Editing a nanobody against a YchJ family protein

A tryptophan on a helix, the only one in the site, marks the surface this nanobody faces on a YchJ family protein from Pedobacter chitinilyticus. The site also takes in loops, strands and a histidine at the chain's end.

Target sequence: MICSCSSGKPYAQCCEVYHLKEALPQSAELLMRSRYSAYALHLIDYLWDTTHPAKRQLYNKVDMAQWARANHWLKLEIVSAKKHVVEFKAYYQKGLQQYVHHERSQFKKEKEQWYYFSGDHFH

Starting nanobody sequence: QVQLVESVGGLVQPGDSLRLSCAASGPTFDDYNFAWFRQVPGKEREFVSHIRKSGRTAYADSVEGRFTISRDSAKRTVYLQMNTLAPEDTAAYYCAATQSDSPSYFMVGVYDSWGQGTLVTVSS

Folding the sequences together gives this model.
Amino acid sequence: MICSCSSGKPYAQCCEVYHLKEALPQSAELLMRSRYSAYALHLIDYLWDTTHPAKRQLYNKVDMAQWARANHWLKLEIVSAKKHVVEFKAYYQKGLQQYVHHERSQFKKEKEQWYYFSGDHFH
Amino acid sequence: QVQLVESVGGLVQPGDSLRLSCAASGPTFDDYNFAWFRQVPGKEREFVSHIRKSGRTAYADSVEGRFTISRDSAKRTVYLQMNTLAPEDTAAYYCAATQSDSPSYFMVGVYDSWGQGTLVTVSS
Repeated sequence: MICSCSSGKPYAQCCEVYHLKEALPQSAELLMRSRYSAYALHLIDYLWDTTHPAKRQLYNKVDMAQWARANHWLKLEIVSAKKHVVEFKAYYQKGLQQYVHHERSQFKKEKEQWYYFSGDHFH
Repeated sequence: QVQLVESVGGLVQPGDSLRLSCAASGPTFDDYNFAWFRQVPGKEREFVSHIRKSGRTAYADSVEGRFTISRDSAKRTVYLQMNTLAPEDTAAYYCAATQSDSPSYFMVGVYDSWGQGTLVTVSS
């Protein structure tokens, strides 16, 4: 099975090791790919656990689950990737309508672990 | 795109209550999630409160327990009930809307429709 993060790699050799907590993503980009794949696989605890502790309380797991389950996740395009900033386009479908979520996301590393911190949404 | 118009704000004393309303016109009201943001001159817009299509709500820590967001589909209106107002609540208040169900409801960039803002002043 090819990984839903659009890396072109098999899932077992891409995001699965992170989802099973057998390894930690070593870059902001790898974390972003693993979070996209987690949305596609409805792995809500992974999304929660990889959200920076300072920002978690602004989120709701029910809302995360609802958004993940309501959409068919089509592909991920990485526009640019820097140490702490990843700009991406997430393509998804809800019903018959296709959408693009375009975001420039900030990531922080705490105690050797990368976390999603915030993002700017483009329209 | 939905058009949003906030009610007239006001000048109030500390401890007072004030209710803002946001009238929504245009596309179907029930397809939108709504939020209130506020802005003090020279600062970024700050998240205040959010209400989903489902009726689920969320609040910034600074207002939780004092402010209540609600929506009325029949009147196509979103409300912000502000209780126990303090000088720190002085700001321009903005109603915002989006059709997105993104869990990042506290981020300004999620919202693509905005009211013109209404000033609330809490005197000292």

Every structure and outcome here is computed rather than measured, drawn from a model's assessment of the predicted interface. Numbering is sequential along each chain and follows no antibody scheme. Each round edits the parent, the best binder so far, and is compared with it.

Q: Does the P103S variant weaken or strengthen the binder's predicted association with the target?

A: Weakens it, so the parent stays. The binder's P103, in CDR3, nestles against target Y59, D63, M64 and W67, while the serine variant cannot be placed reliably. A small polar side chain probably replaces neither proline's nonpolar surface nor its stiffening of the loop.

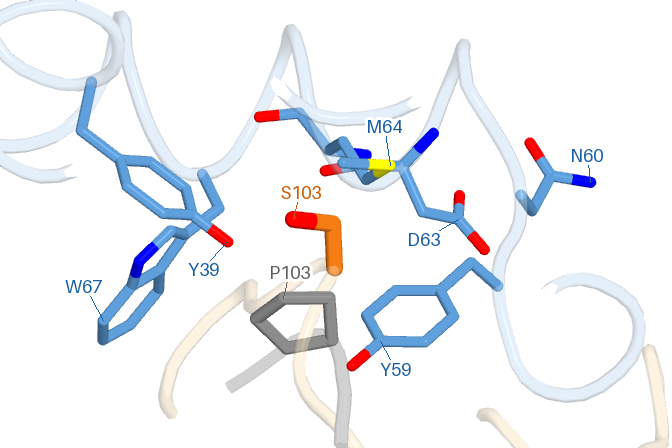
P103S is shown with the old side chain gray, the new one orange, and target residues including Y59, M64 and W67 blue. Here and below, any dashes link polar atoms that lie close in one sampled model; the discussion ignores those that don't recur across predictions.

Q: Do R52D and D101R render the binder less effective at binding the target?

A: Yes, less effective in the prediction, and both are dropped. R52 in CDR2 forms a salt bridge with target D63, as D101 in CDR3 does with target K94. The variant's position is uncertain, but reversing both charges could turn attraction into repulsion.

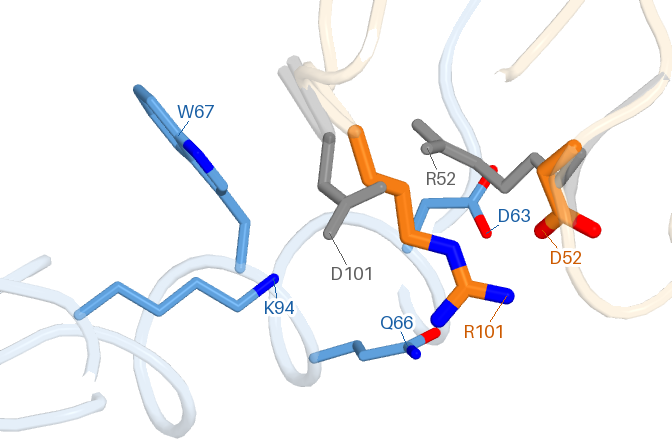
R52D and D101R are laid onto the parent's pose near target D63 and K94.

Q: Would R52N with Y111V strengthen how the binder grips the target?

A: No, the modelled grip weakens, and the parent stands. Asparagine lacks the charge that pairs R52 with target D63, while Y111 in CDR3 only grazes target H123. The salt bridge is the likelier loss, though paired edits with no dependable structure cannot settle that.

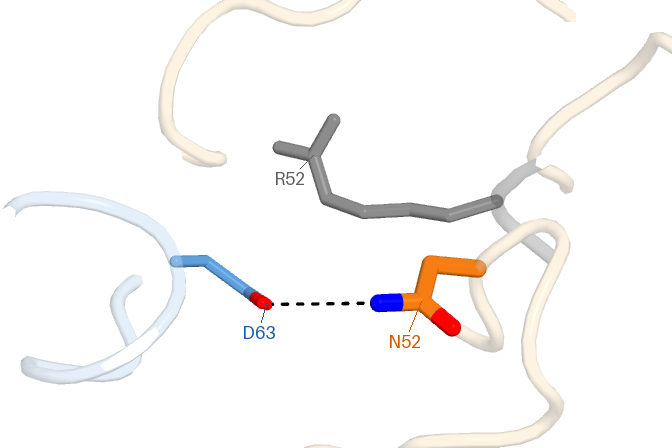
R52N is shown beside target D63.

Q: True or false: S102N would cost the binder some of its binding to the target.

A: False; it gains predicted binding and becomes the parent. Serine at this CDR3 position hardly reaches target W67, whereas asparagine rests against it. The longer side chain and its flat amide probably cover the indole ring better.

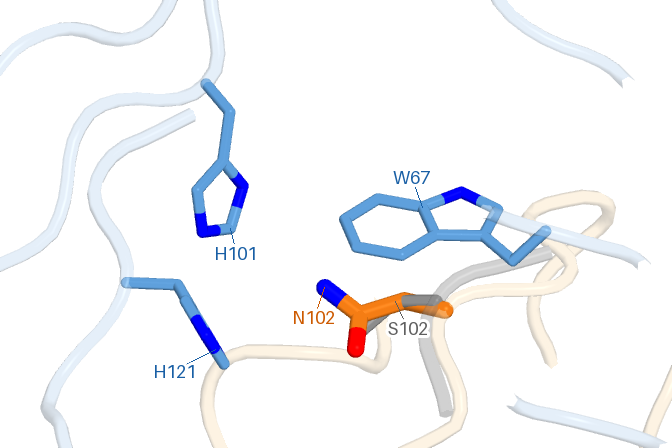
S102N is shown with target W67, H101 and H121.

Q: Answer with up, down, or flat: how does S104W affect predicted binding?

A: Down, sharply, so the parent is kept. S104 in CDR3 touches and hydrogen-bonds to target Y59. No trustworthy arrangement emerges for the variant; perhaps the loop, with its present neighboring side chains, cannot accommodate so large a ring.

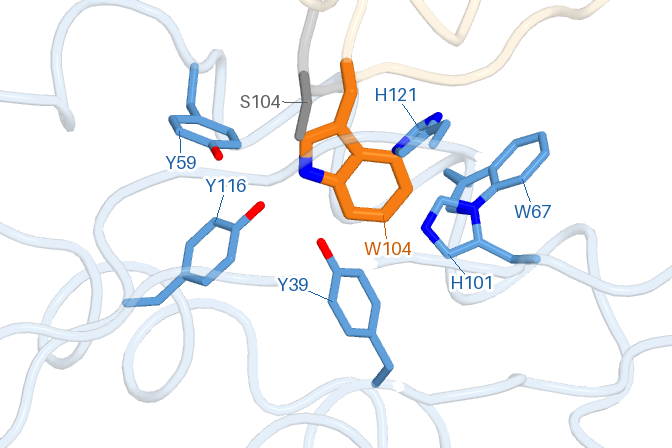
S104W is shown among target Y39, Y59, W67 and Y116.

Q: True or false: M107W strengthens binding to the target.

A: False; computed binding gets weaker, and the edit is discarded. M107 in CDR3 lies across the target's strand residues Y116, S118, G119 and H121. The variant has no clear placement, and a rigid indole may follow this surface less well than flexible methionine.

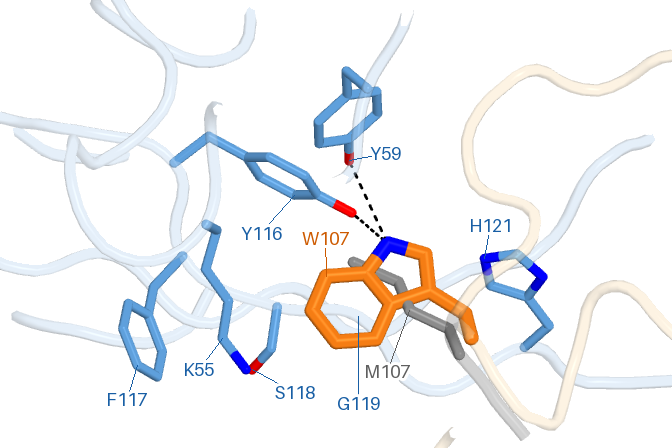
M107W is shown against target Y116, S118, G119 and H121.

Q: Does the variant with P103T and F106E weaken or strengthen the association?

A: Weakens it greatly in the model, and neither edit is kept. P103 contacts the target from Y59 to W67, and F106, also in CDR3, covers target L58 and Y59. Removing both rings probably sacrifices nonpolar packing, but the variant's contacts are too uncertain to tell.

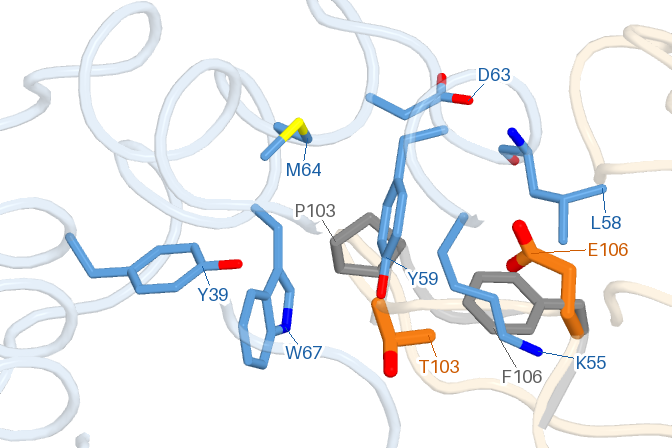
P103T and F106E are laid onto the parent's pose near target L58, Y59, M64 and W67.

Q: Do R56K and M107Y render the binder less effective at binding the target?

A: Yes, far less effective by prediction, so the parent remains. R56 in CDR2 touches target N60 and forms a salt bridge with target D63. Lysine keeps the charge with less reach, while tyrosine puts a ring where M107 meets the strands. Either could hurt, and the model cannot position the variant with confidence.

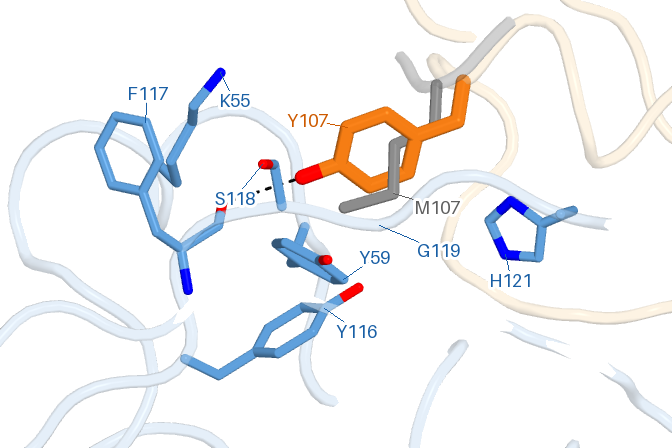
M107Y is shown with target Y116, S118, G119 and H121.

Q: Would G109R strengthen how the binder grips the target?

A: No, it severely weakens the predicted grip and is dropped. G109 in CDR3 hydrogen-bonds through its backbone to target H123. Arginine yields no reliable complex, possibly because that approach needs glycine's small size or backbone freedom.

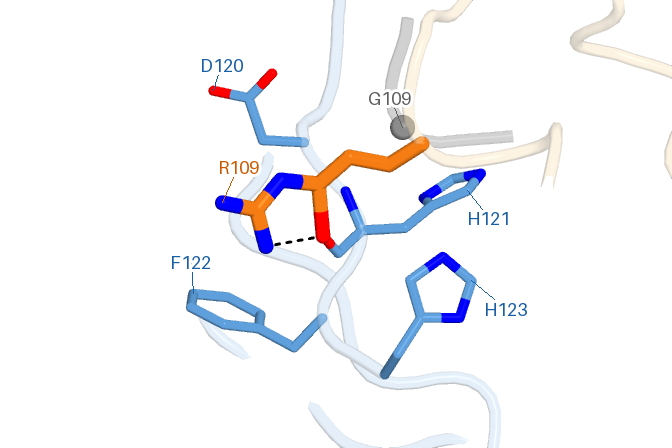
G109R is shown beside target D120, H121, F122 and H123.

Q: True or false: D101W with S104V would cost the binder some of its binding.

A: True, much predicted binding is lost, and the parent stays. Tryptophan cannot reproduce the salt bridge from D101 to target K94, and valine lacks the hydroxyl that S104 offers target Y59. Either loss might matter; where the variant sits is unresolved.

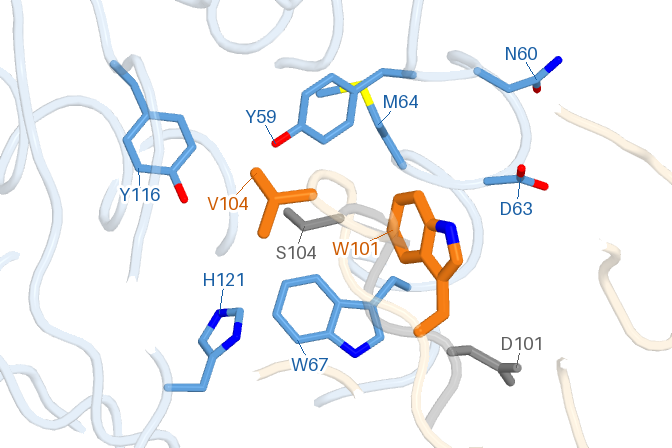
D101W and S104V are laid onto the parent's pose near target Y59, D63 and W67.

Q: Up, down, or flat: how do Q99E and M107E affect predicted binding?

A: Up, and both enter the parent. Q99 in CDR3 has no steady contact, and E99 only brushes target K94. E107 gives up methionine's packing against target Y116 and S118, but still touches target G119 and H121 and now hydrogen-bonds to the glycine's backbone and the histidine. These bonds plausibly explain the gain, although neither edit is tested alone.

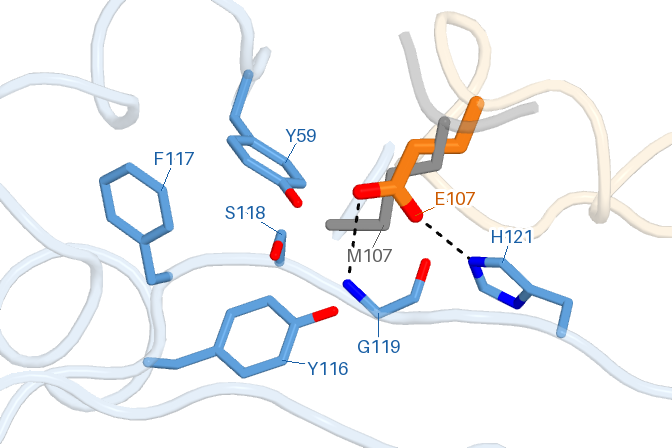
M107E is shown with target Y116, S118, G119 and H121.

Q: True or false: S104W with F106D strengthens binding to the target.

A: True, modelled binding improves, and this variant becomes the parent. W104 trades serine's hydrogen bond to target Y59 for one to target Y39, and settles among target Y39, Y59, M64 and Y116. D106 keeps phenylalanine's contact with target L58 and Y59, adding a hydrogen bond to that tyrosine and a salt bridge to target K55.

Nearby, binder Y105 gains packing against target Y59 as binder P103 loses it, and binder E107 and V110 stop pressing on target H121. E107 gains a hydrogen bond to target Y116 but nears the like charge of target E103. Since S104W alone hurts an earlier parent, its value seems to depend on its neighbors, perhaps through room opened at 106 or 107.

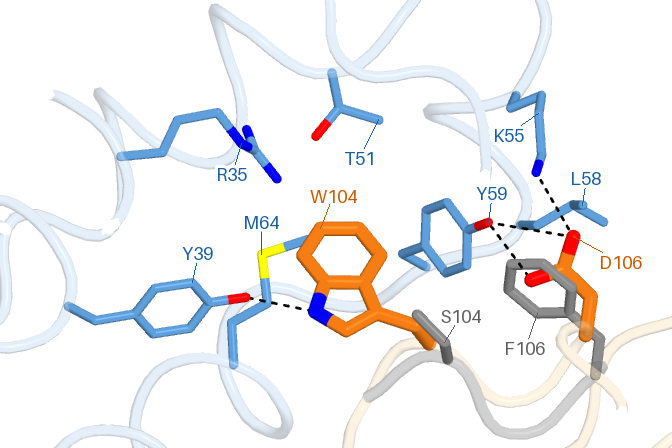
S104W and F106D are shown among target Y39, K55, L58, Y59 and M64.

Q: Does the variant with D101T and W104H weaken or strengthen the association?

A: Weakens it greatly in the prediction, so both are discarded. In this parent D101 merely skims target D63 and W67, and threonine does much the same, also brushing target A70. H104 still meets target Y59 and Y116 but loses target M64 and Y39, hydrogen bond included. The smaller ring is the likelier cause, and a new contact between binder E107 and target S118 does not compensate.

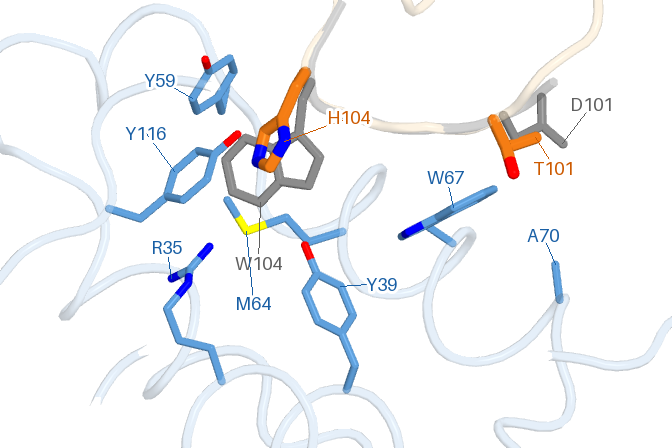
W104H and D101T are shown with target Y39, Y59, M64, W67 and Y116.

Q: Does P103V render the binder less effective at binding the target?

A: Yes, far less effective as computed, and proline stays. P103 fits against target D63, M64 and W67, whereas the valine variant finds no convincing position. Valine is nonpolar and similar in size, which suggests that proline's shape or backbone constraint is what counts.

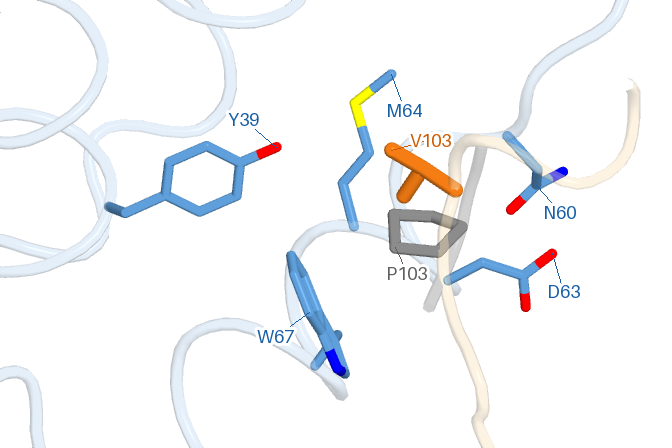
P103V is laid onto the parent's pose near target D63, M64 and W67.

Q: Would P103N strengthen how the binder grips the target?

A: No, the expected grip is much weaker, and the parent stands. The variant's contacts are uncertain. Asparagine probably loosens the loop and puts a polar amide where proline's ring meets target M64 and W67.

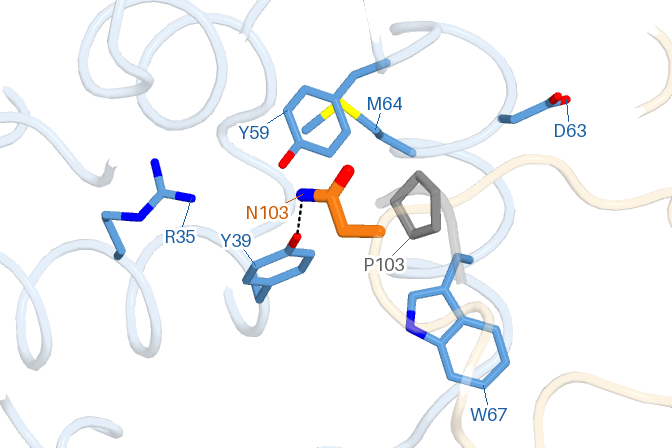
P103N is shown among target Y39, D63, M64 and W67.

Q: True or false: P103H with D106E would cost the binder some of its binding.

A: True, the predicted loss is large, and neither is kept. Histidine removes the proline facing target M64 and W67, while glutamate lengthens the acid that pairs with target K55 and Y59. No reliable structure results. Losing proline could be enough, so this round says little about glutamate.

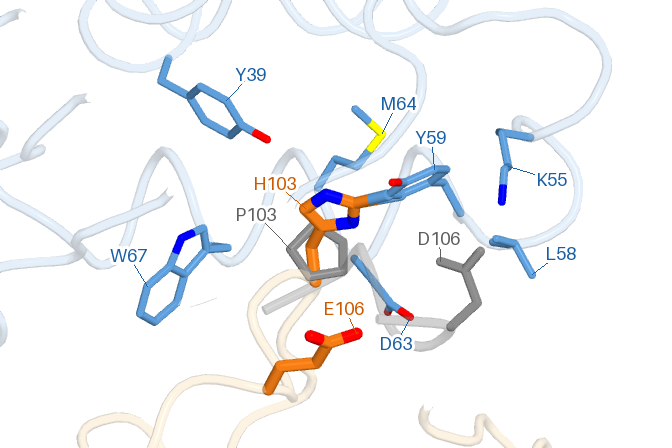
P103H and D106E are shown with target K55, Y59, M64 and W67.

Q: Up, down, or flat: how do P103F and W104N affect predicted binding?

A: Down, steeply, leaving the parent unchanged. F103 retains proline's partners and also reaches target Y39 and Y59. However, N104 keeps only target Y59 among tryptophan's partners, and binder Y105 loses its packing and backbone hydrogen bond with target L58. Extra contact at 103 apparently cannot repay the losses beside it.

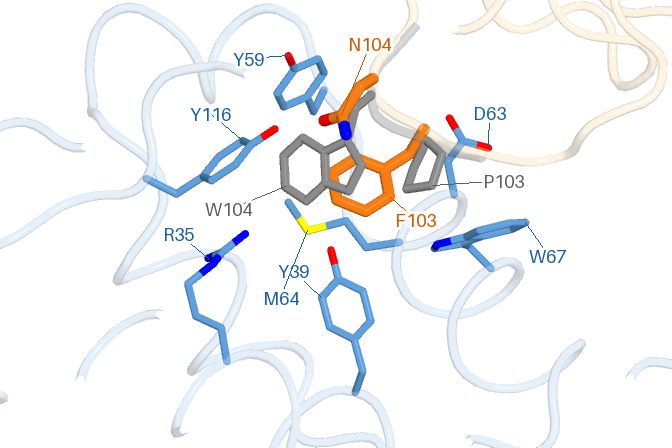
P103F and W104N are shown among target Y39, Y59, M64, W67 and Y116.

Q: True or false: Y105F with Y111I strengthens binding to the target.

A: False; modelled binding gets far weaker, and both are dropped. Y105 in CDR3 lies against target L58 and Y59 and hydrogen-bonds to their backbone, while binder Y111 has no lasting target contact. The variant cannot be placed securely. The missing hydroxyl at 105 is the natural suspect, though Y111 might help support the loop.

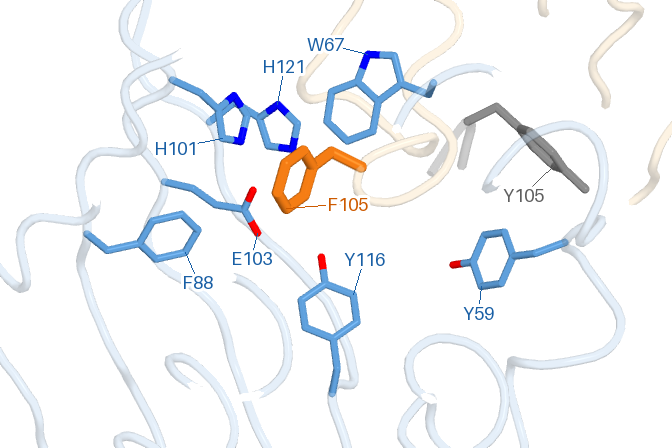
Y105F is laid onto the parent's pose, with target Y59, W67, Y116 and H121 drawn.

The best design overall carries Q99E, S102N, S104W, F106D and M107E. It is predicted to bind far better than the starting nanobody, with moderate confidence in its modelled interface.

Final nanobody sequence: QVQLVESVGGLVQPGDSLRLSCAASGPTFDDYNFAWFRQVPGKEREFVSHIRKSGRTAYADSVEGRFTISRDSAKRTVYLQMNTLAPEDTAAYYCAATESDNPWYDEVGVYDSWGQGTLVTVSS

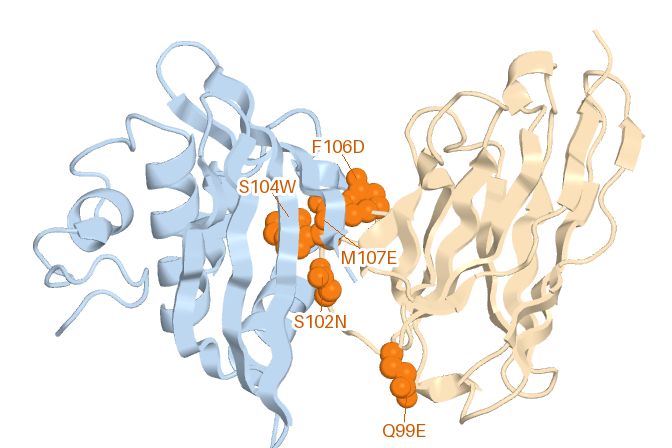
The whole final complex is shown with the target pale blue, the binder pale orange, and side chains that differ from the start as orange spheres.

The predictions favor a binder whose CDR3 carries most of the interface. Asparagine at 102 rests on target W67, and proline at 103 fits against target D63, M64 and W67. Tryptophan at 104 spans target Y39, Y59, M64 and Y116, but appears in an improved design only alongside the acidic edits. Tyrosine at 105 bonds to the backbone of target L58 and Y59.

Around that core, the predictions favor polar groups with matching partners: aspartate at 106 for target K55 and Y59, glutamate at 107 for target Y116, G119 and H121, and the CDR2 arginines at 52 and 56 for target D63. Glycine at 109 offers its backbone to target H123. Several of these preferences rest on paired edits and are therefore less certain.

The predictions disfavor replacing P103, putting an aromatic ring at 107, or putting arginine at 109. On the evidence of paired edits, they also argue against shrinking W104 once it is seated, removing the hydroxyl of Y105, or giving up the positive charge at 52.